User: What is the starting design, and how does it sit on its target?

The target is a YunC family protein from Desulfonatronospira sp.: MEECGQVIIDGKTYRYVDFPTPRTKLLVIRGGKGILGCGYFNMSVAEKIDEALAIVRGVQSVEDMLEAEVRKVSPAARELGVTPGMTGRQAMQLMA

The binder is a nanobody: EVQLVESGGGLVQAGGSLRLSCVASGIGANLDKTAWYRQPPGNERDWVATIVGDLIIYADSVKGRFTVSRDNAKNTLYLQMNSLEPEDTATYYCWDFKRKIWGQGTLVTVSS

Backbone model:
């Protein structure tokens, strides 16, 4: 039932939001240096505020996000080493 | 100014091994946040592996066959490539995330 929770990734604890909408879900995992977001997240906004954002698509759970391929990466996330083609788990390790 | 120079490329038969080097030179040069990429003939550059501090991560296509290591005393990043396949044929580049610079590349050709 909780729409917020915690997930352990390689021994570190991260907070997440899993919020259902009428048609899909809003999913995000918060790292220490940036966020892993679902397709609802706006890359142009992340660029303007210098947010480290990596986007995965086609995900229905936090576990899906960790296994999904990163599709878009903001400039701040690229400076941390995040690149398209990584898994969400790998991106979270760089944004820890 | 910092420069990256890759070396160690060449022709190798499928199943073989090759070790690439990326040497960083210049004042302030280091390999703290660095990656290996490759560009197959006629194709886009593909991510191979990233090293940030002591974290090393690999693309799924090379995991288990390729190993990255670093010698900070020599400002050199290595890519050990084992069990090479023809699909590994590419020009290999190192990339410095902080300075946003590429090396010139070193060609690896894997024959069947």
């Amino acid at each position: 039932m909780e729409e917020c929770g915690q997930v352990i990734i390689d021994g570190k604890t991260y907070r997440y939001v899993d919020f259902p909408t009428p048609r899909t879900k809003l999913l995000v995992i918060r790292g220490g240096k940036g966020i892993l977001g679902c397709g609802y997240f706006n890359m142009s906004v992340a660029e303007k505020i210098d947010e480290a954002l990596a986007i995965v698509r086609g995900v229905q759970s936090v576990e899906d996000m960790l296994e999904a391929e990163v599709r878009k990466v903001s400039p701040a996330a690229r400076e941390l080493g995040v690149t398209p083609g990584m898994t969400g788990r790998q991106a979270m390790q760089l944004m820890a | 100014e910092v420069q990256l120079v890759e070396s160690g490329g060449g022709l190798v038969q499928a199943g073989g091994s090759l070790r690439l080097s990326c040497v960083a030179s210049g004042i302030g040069a280091n390999l703290d946040k660095t990656a290996w990429y490759r560009q197959p003939p006629g194709n886009e550059r593909d991510w191979v592996a990233t090293i940030v501090g002591d974290l090393i991560i690999y693309a799924d296509s090379v995991k288990g066959r390729f190993t990255v290591s670093r010698d900070n005393a020599k400002n050199t990043l290595y890519l050990q490539m084992n069990s090479l396949e023809p699909e590994d044929t590419a020009t290999y580049y190192c990339w410095d995330f902080k300075r946003k610079i590429w090396g010139q590349g070193t060609l690896v050709t894997v024959s069947s």

Reply: The prediction cannot place it on the target with any confidence. All structures and binding effects here are computed, not measured, and may be mistaken. Residues are numbered sequentially along each chain, not by an antibody scheme. Each trial is compared with the parent sequence, the best design so far.

User: What does T to F at position 50, in the binder's CDR2, do?

Reply: It is expected to hurt. A small hydroxyl-bearing side chain becomes a bulky ring, but neither version has a reliable pose, so no contact explains the drop.

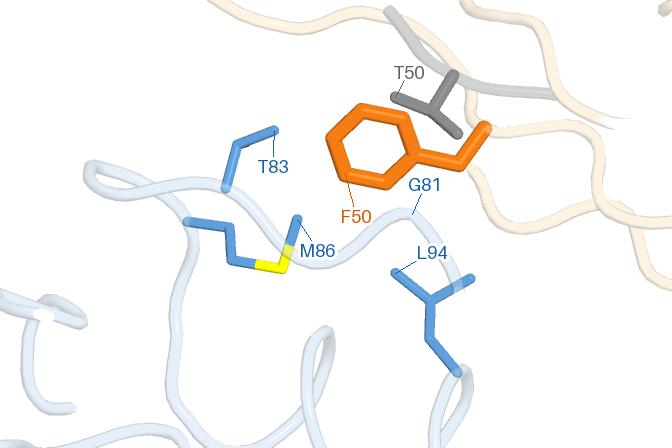
T to F at position 50 with target G81, T83, M86 and L94; in close-ups the old side chain is gray, the new one orange and the target's residues blue. The close-ups each come from a single predicted structure, whose polar contacts are dashed; some don't hold up in repeat predictions, and the text doesn't count them.

User: And I to W at position 57, also in CDR2?

Reply: The design ranks lower. W offers more hydrophobic surface than I, yet the binder's placement stays uncertain.

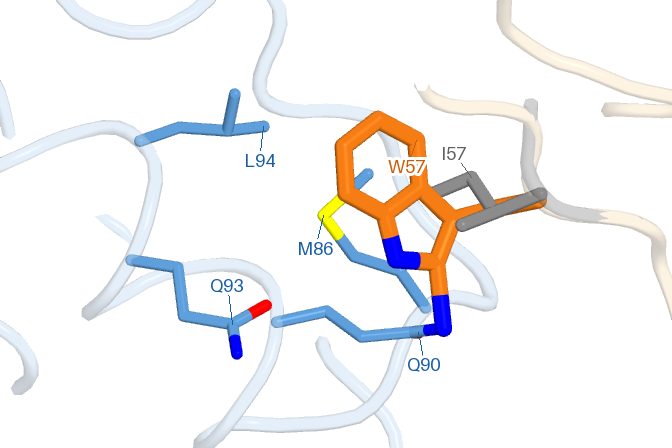
I to W at position 57, the old binder laid onto the new pose, with target M86, Q90, Q93 and L94.

User: What about Y to N at position 58, next door?

Reply: Predicted affinity is about the same. Trading the ring for a small amide neither costs much nor settles the pose, and the parent sequence stays.

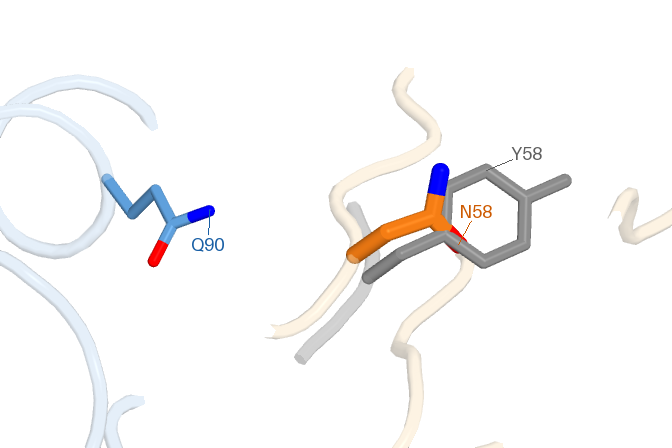
Y to N at position 58 with target Q90.

User: Suppose T to S at position 50 comes with F to Y at position 97, in CDR3.

Reply: The modelled interaction gets weaker. One replacement removes a methyl group and the other adds a hydroxyl. With no dependable contacts, the blame cannot be divided.

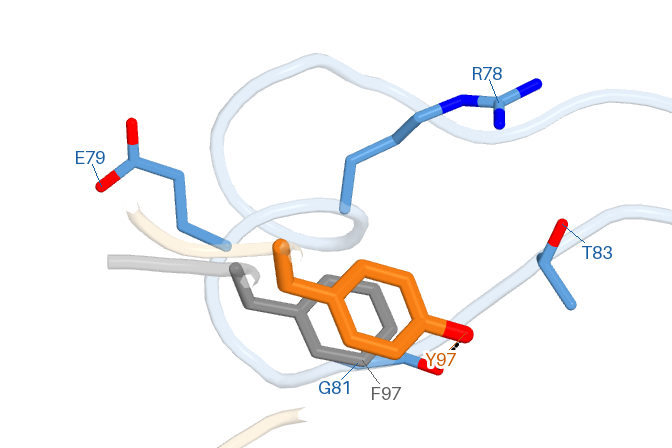
F to Y at position 97 with target R78, E79, G81 and T83.

User: How about L to F at position 55 with Y to F at position 58?

Reply: This pair ranks lower. CDR2 gains a ring and loses a hydroxyl, but the pose remains unresolved, and neither effect is isolated.

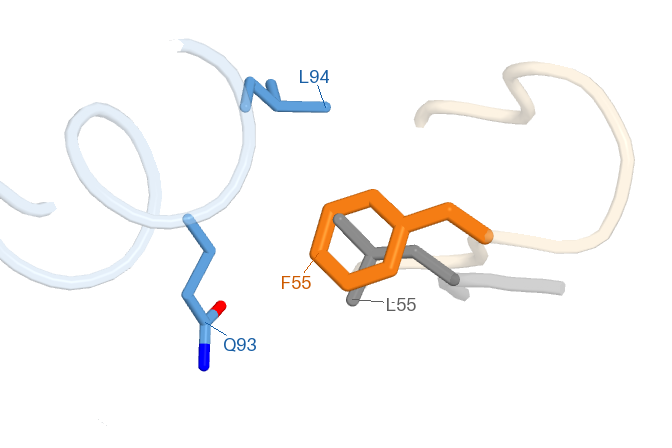
L to F at position 55 with target Q93 and L94.

User: What happens with F to Q at position 97?

Reply: Predicted affinity decreases. Losing hydrophobic surface in CDR3 might matter, though no trustworthy pose backs that inference.

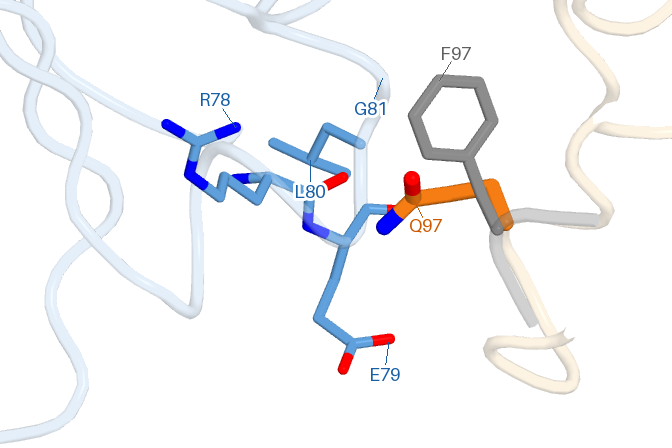
F to Q at position 97 with target R78, E79, L80 and G81.

User: And I to S at position 57 with F to Y at position 97?

Reply: Together they are expected to hurt. Both make a hydrophobic position more polar, but the binder still has no definite placement to show which matters.

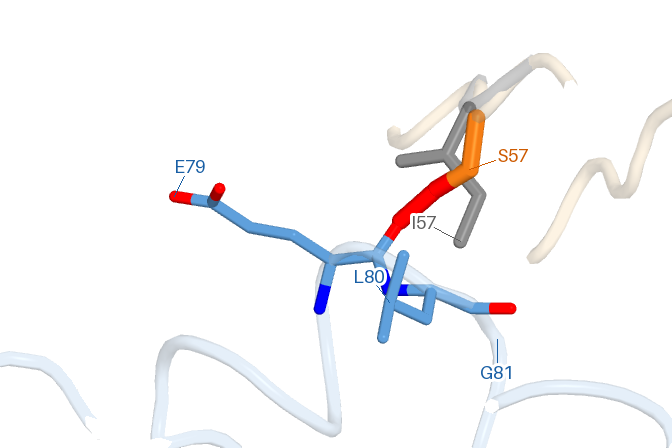
I to S at position 57, the old binder laid onto the new pose, with target E79, L80 and G81.

User: What does L to E at position 55 do?

Reply: The modelled interaction weakens. A negative charge is costly to bury where a hydrophobic side chain was, although the geometry is too uncertain to say it is buried.

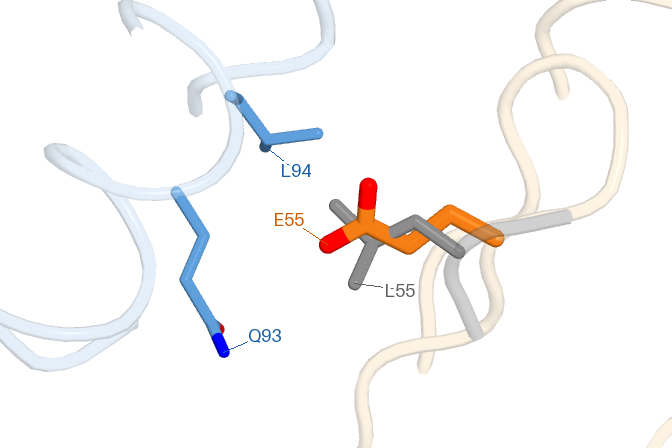
L to E at position 55 with target Q93 and L94.

User: What about T to A at position 50?

Reply: It ranks lower, again without a settled pose. Larger and smaller side chains have both fared worse than T, perhaps because T supports the nanobody's own local structure.

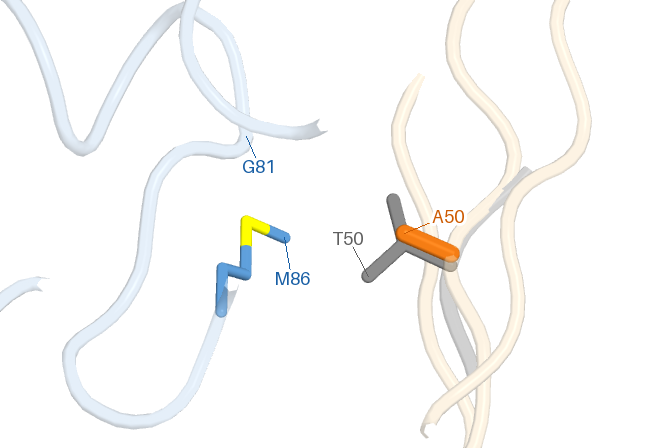
T to A at position 50 with target G81 and M86.

User: Suppose I to K at position 57 is paired with K to Y at position 100, in CDR3.

Reply: Predicted affinity goes down. CDR2 gains a positive charge while CDR3 loses one, and no reliable contacts separate their effects.

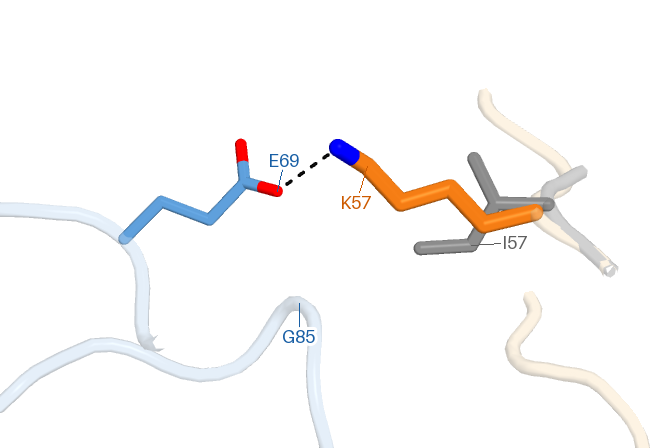
I to K at position 57, the old binder laid onto the new pose, with target E69 and G85.

User: And I to L at position 56, in CDR2?

Reply: The ranking hardly moves. The side chain keeps its size and hydrophobic character, and the placement stays unclear. The starting design is still the parent sequence.

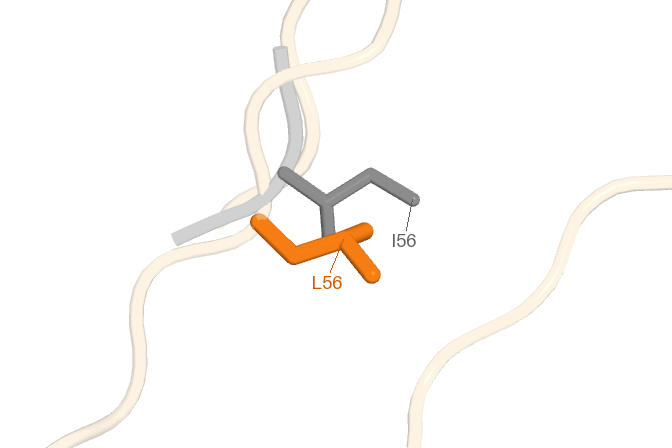
I to L at position 56, with no target residue close enough to draw.

User: What about Y to V at position 58 with F to L at position 97?

Reply: The modelled interaction gets stronger, and this becomes the parent sequence. Where there was no dependable pose, the binder's V58 now hydrogen-bonds through its backbone to target Q90, in a helix, and its L97 rests against target G81, in a loop. Glycine has no side chain, so a compact neighbour may lie close to the backbone there. Both replacements swap rings for smaller aliphatic groups, and neither can be credited alone.

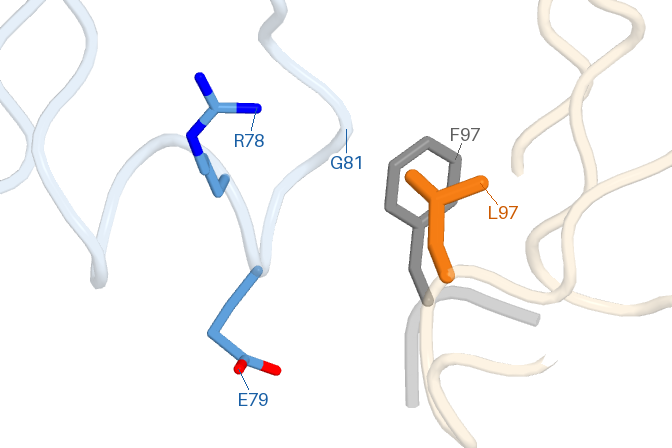
F to L at position 97 with target R78, E79 and G81.

User: What does L to P at position 97 do?

Reply: Predicted affinity is essentially unchanged. P touches target G81 as L does, suggesting that either compact, nonpolar side chain can cover this spot. The parent sequence keeps L97.

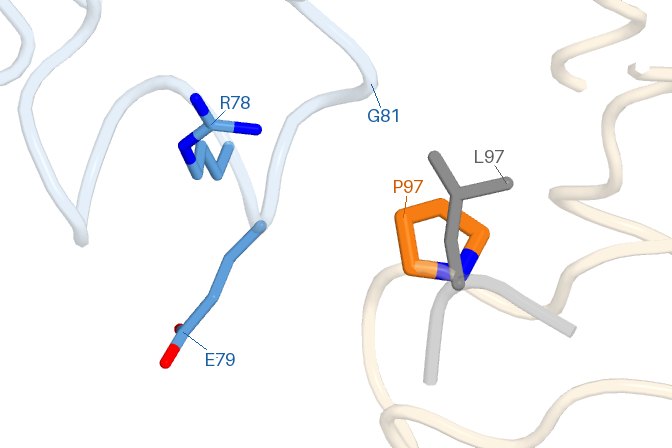
L to P at position 97 with target R78, E79 and G81.

User: And I to L at position 57?

Reply: Predicted affinity increases greatly, and L57 is carried forward. I57 lies against target M86 and L94, whereas L57 keeps L94 and meets Q90 instead of M86. The two side chains are isomers, so shape is the likely cause: L branches farther from the backbone and may fit better against Q90 and L94, a helical turn apart. That would be consistent with W, S and K faring poorly here, though they were tried in the starting design, and S and K alongside other replacements.

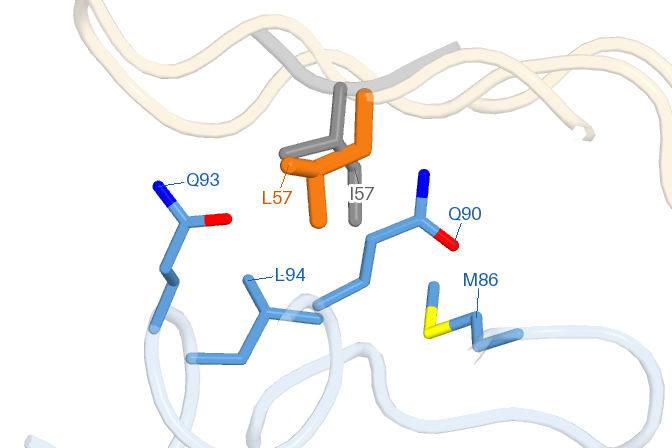
I to L at position 57 with target M86, Q90, Q93 and L94.

User: How about K to R at position 98, in CDR3?

Reply: The design ranks about level with the parent sequence, which keeps K98. The positive charge is preserved, and neither side chain touches the target consistently.

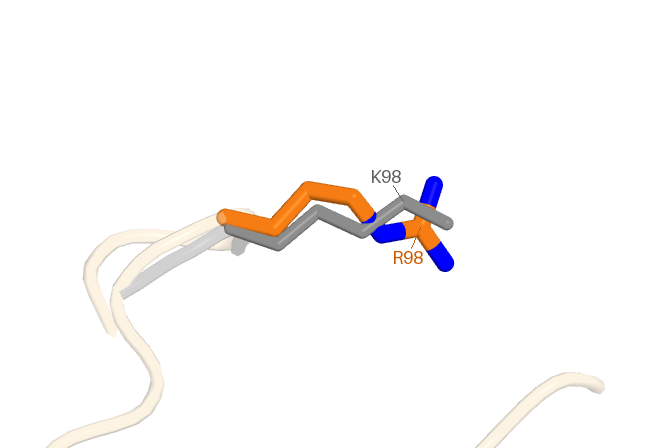
K to R at position 98, with no target residue close enough to draw.

User: What happens with K to N at position 100?

Reply: It is expected to help, and N100 joins the parent sequence. The binder's K100 forms a salt bridge with target E79; N100 gives that up and sits against target R78. A neutral amide may be easier than a positive charge to place beside that arginine.

The wider interface shifts too. The binder's framework Y37 gains contact with target T83 and a hydrogen bond to the backbone of P84, and its W95 reaches target R78. Meanwhile binder W47 leaves target T83, and binder L55 leaves target Q93. The benefit may come from this rearrangement as much as from N100 itself.

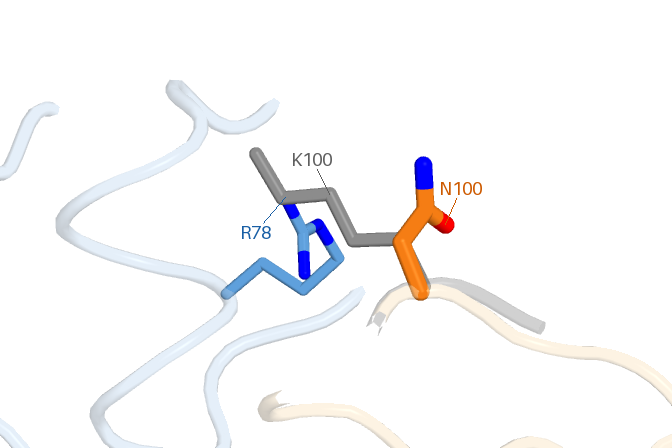
K to N at position 100, the old binder laid onto the new pose, with target R78.

User: And L to Y at position 97?

Reply: The modelled interaction gets much weaker, so L97 stays. Both residues hydrogen-bond through their backbone to target R78 and touch G81, but Y exchanges L's close fit against R78 and T83 for contact with E79. The binder's K33 and Y37 lose their hydrogen bonds to the backbone of target E79 and P84, respectively. Binder W95 also loses target T83, which W47 regains. The ring is probably too bulky here, nudging its neighbours out of register.

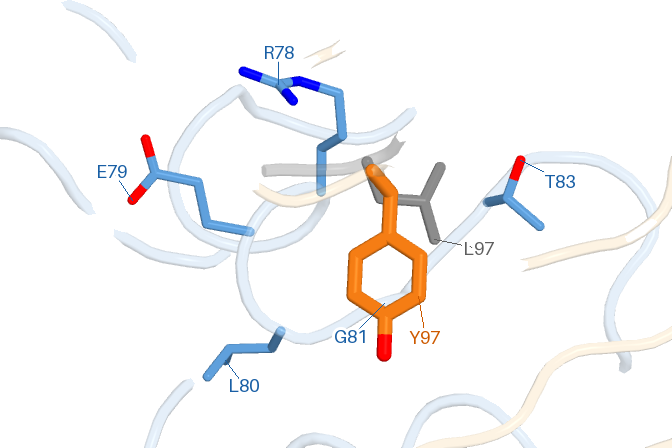
L to Y at position 97 with target R78, E79, L80, G81 and T83.

User: Which design is best overall?

Reply: The one combining I to L at position 57, Y to V at position 58, F to L at position 97 and K to N at position 100. It ranks far higher than the start, and its predicted interface is confident.

Its sequence is: EVQLVESGGGLVQAGGSLRLSCVASGIGANLDKTAWYRQPPGNERDWVATIVGDLILVADSVKGRFTVSRDNAKNTLYLQMNSLEPEDTATYYCWDLKRNIWGQGTLVTVSS

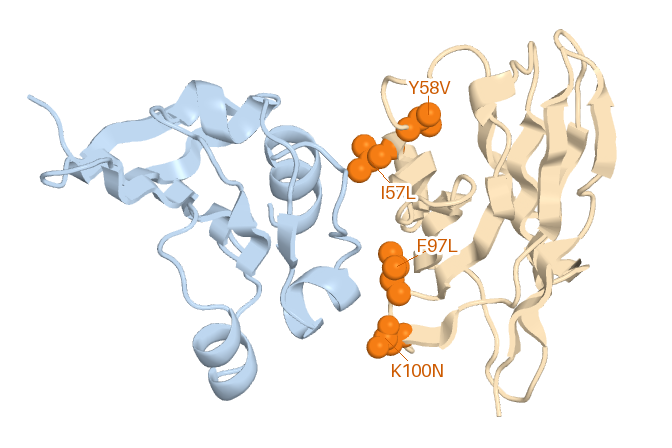
The final complex, with the target pale blue, the binder pale orange and the side chains that differ from the start as orange spheres.

User: So what does this target want from a binder?

Reply: The predictions favor covering two neighbouring patches. At the target's Q90 and L94, they favor aliphatic side chains from CDR2: L57 meets both, and V52 and L55 also touch L94. The binder's framework W47 lies across target G85, M86 and Q90. V58 is retained, though its own contribution is unresolved.

Along the target's R78 to P84, they favor a compact, nonpolar residue at binder position 97 and a neutral N at position 100, with W95 against target R78 and T83. Hydrogen bonds run from binder K33 to the backbone of target E79, and from binder Y37 to target T83 and the backbone of P84. These supporting residues are never varied, so their importance is inferred from contacts alone.

Above all, the predictions argue against Y at position 97, and they prefer N to K at position 100 despite the lost salt bridge. More tentatively, because those poses are uncertain, they disfavor replacing T50, E at position 55, Q at position 97, and bulky or polar side chains at position 57.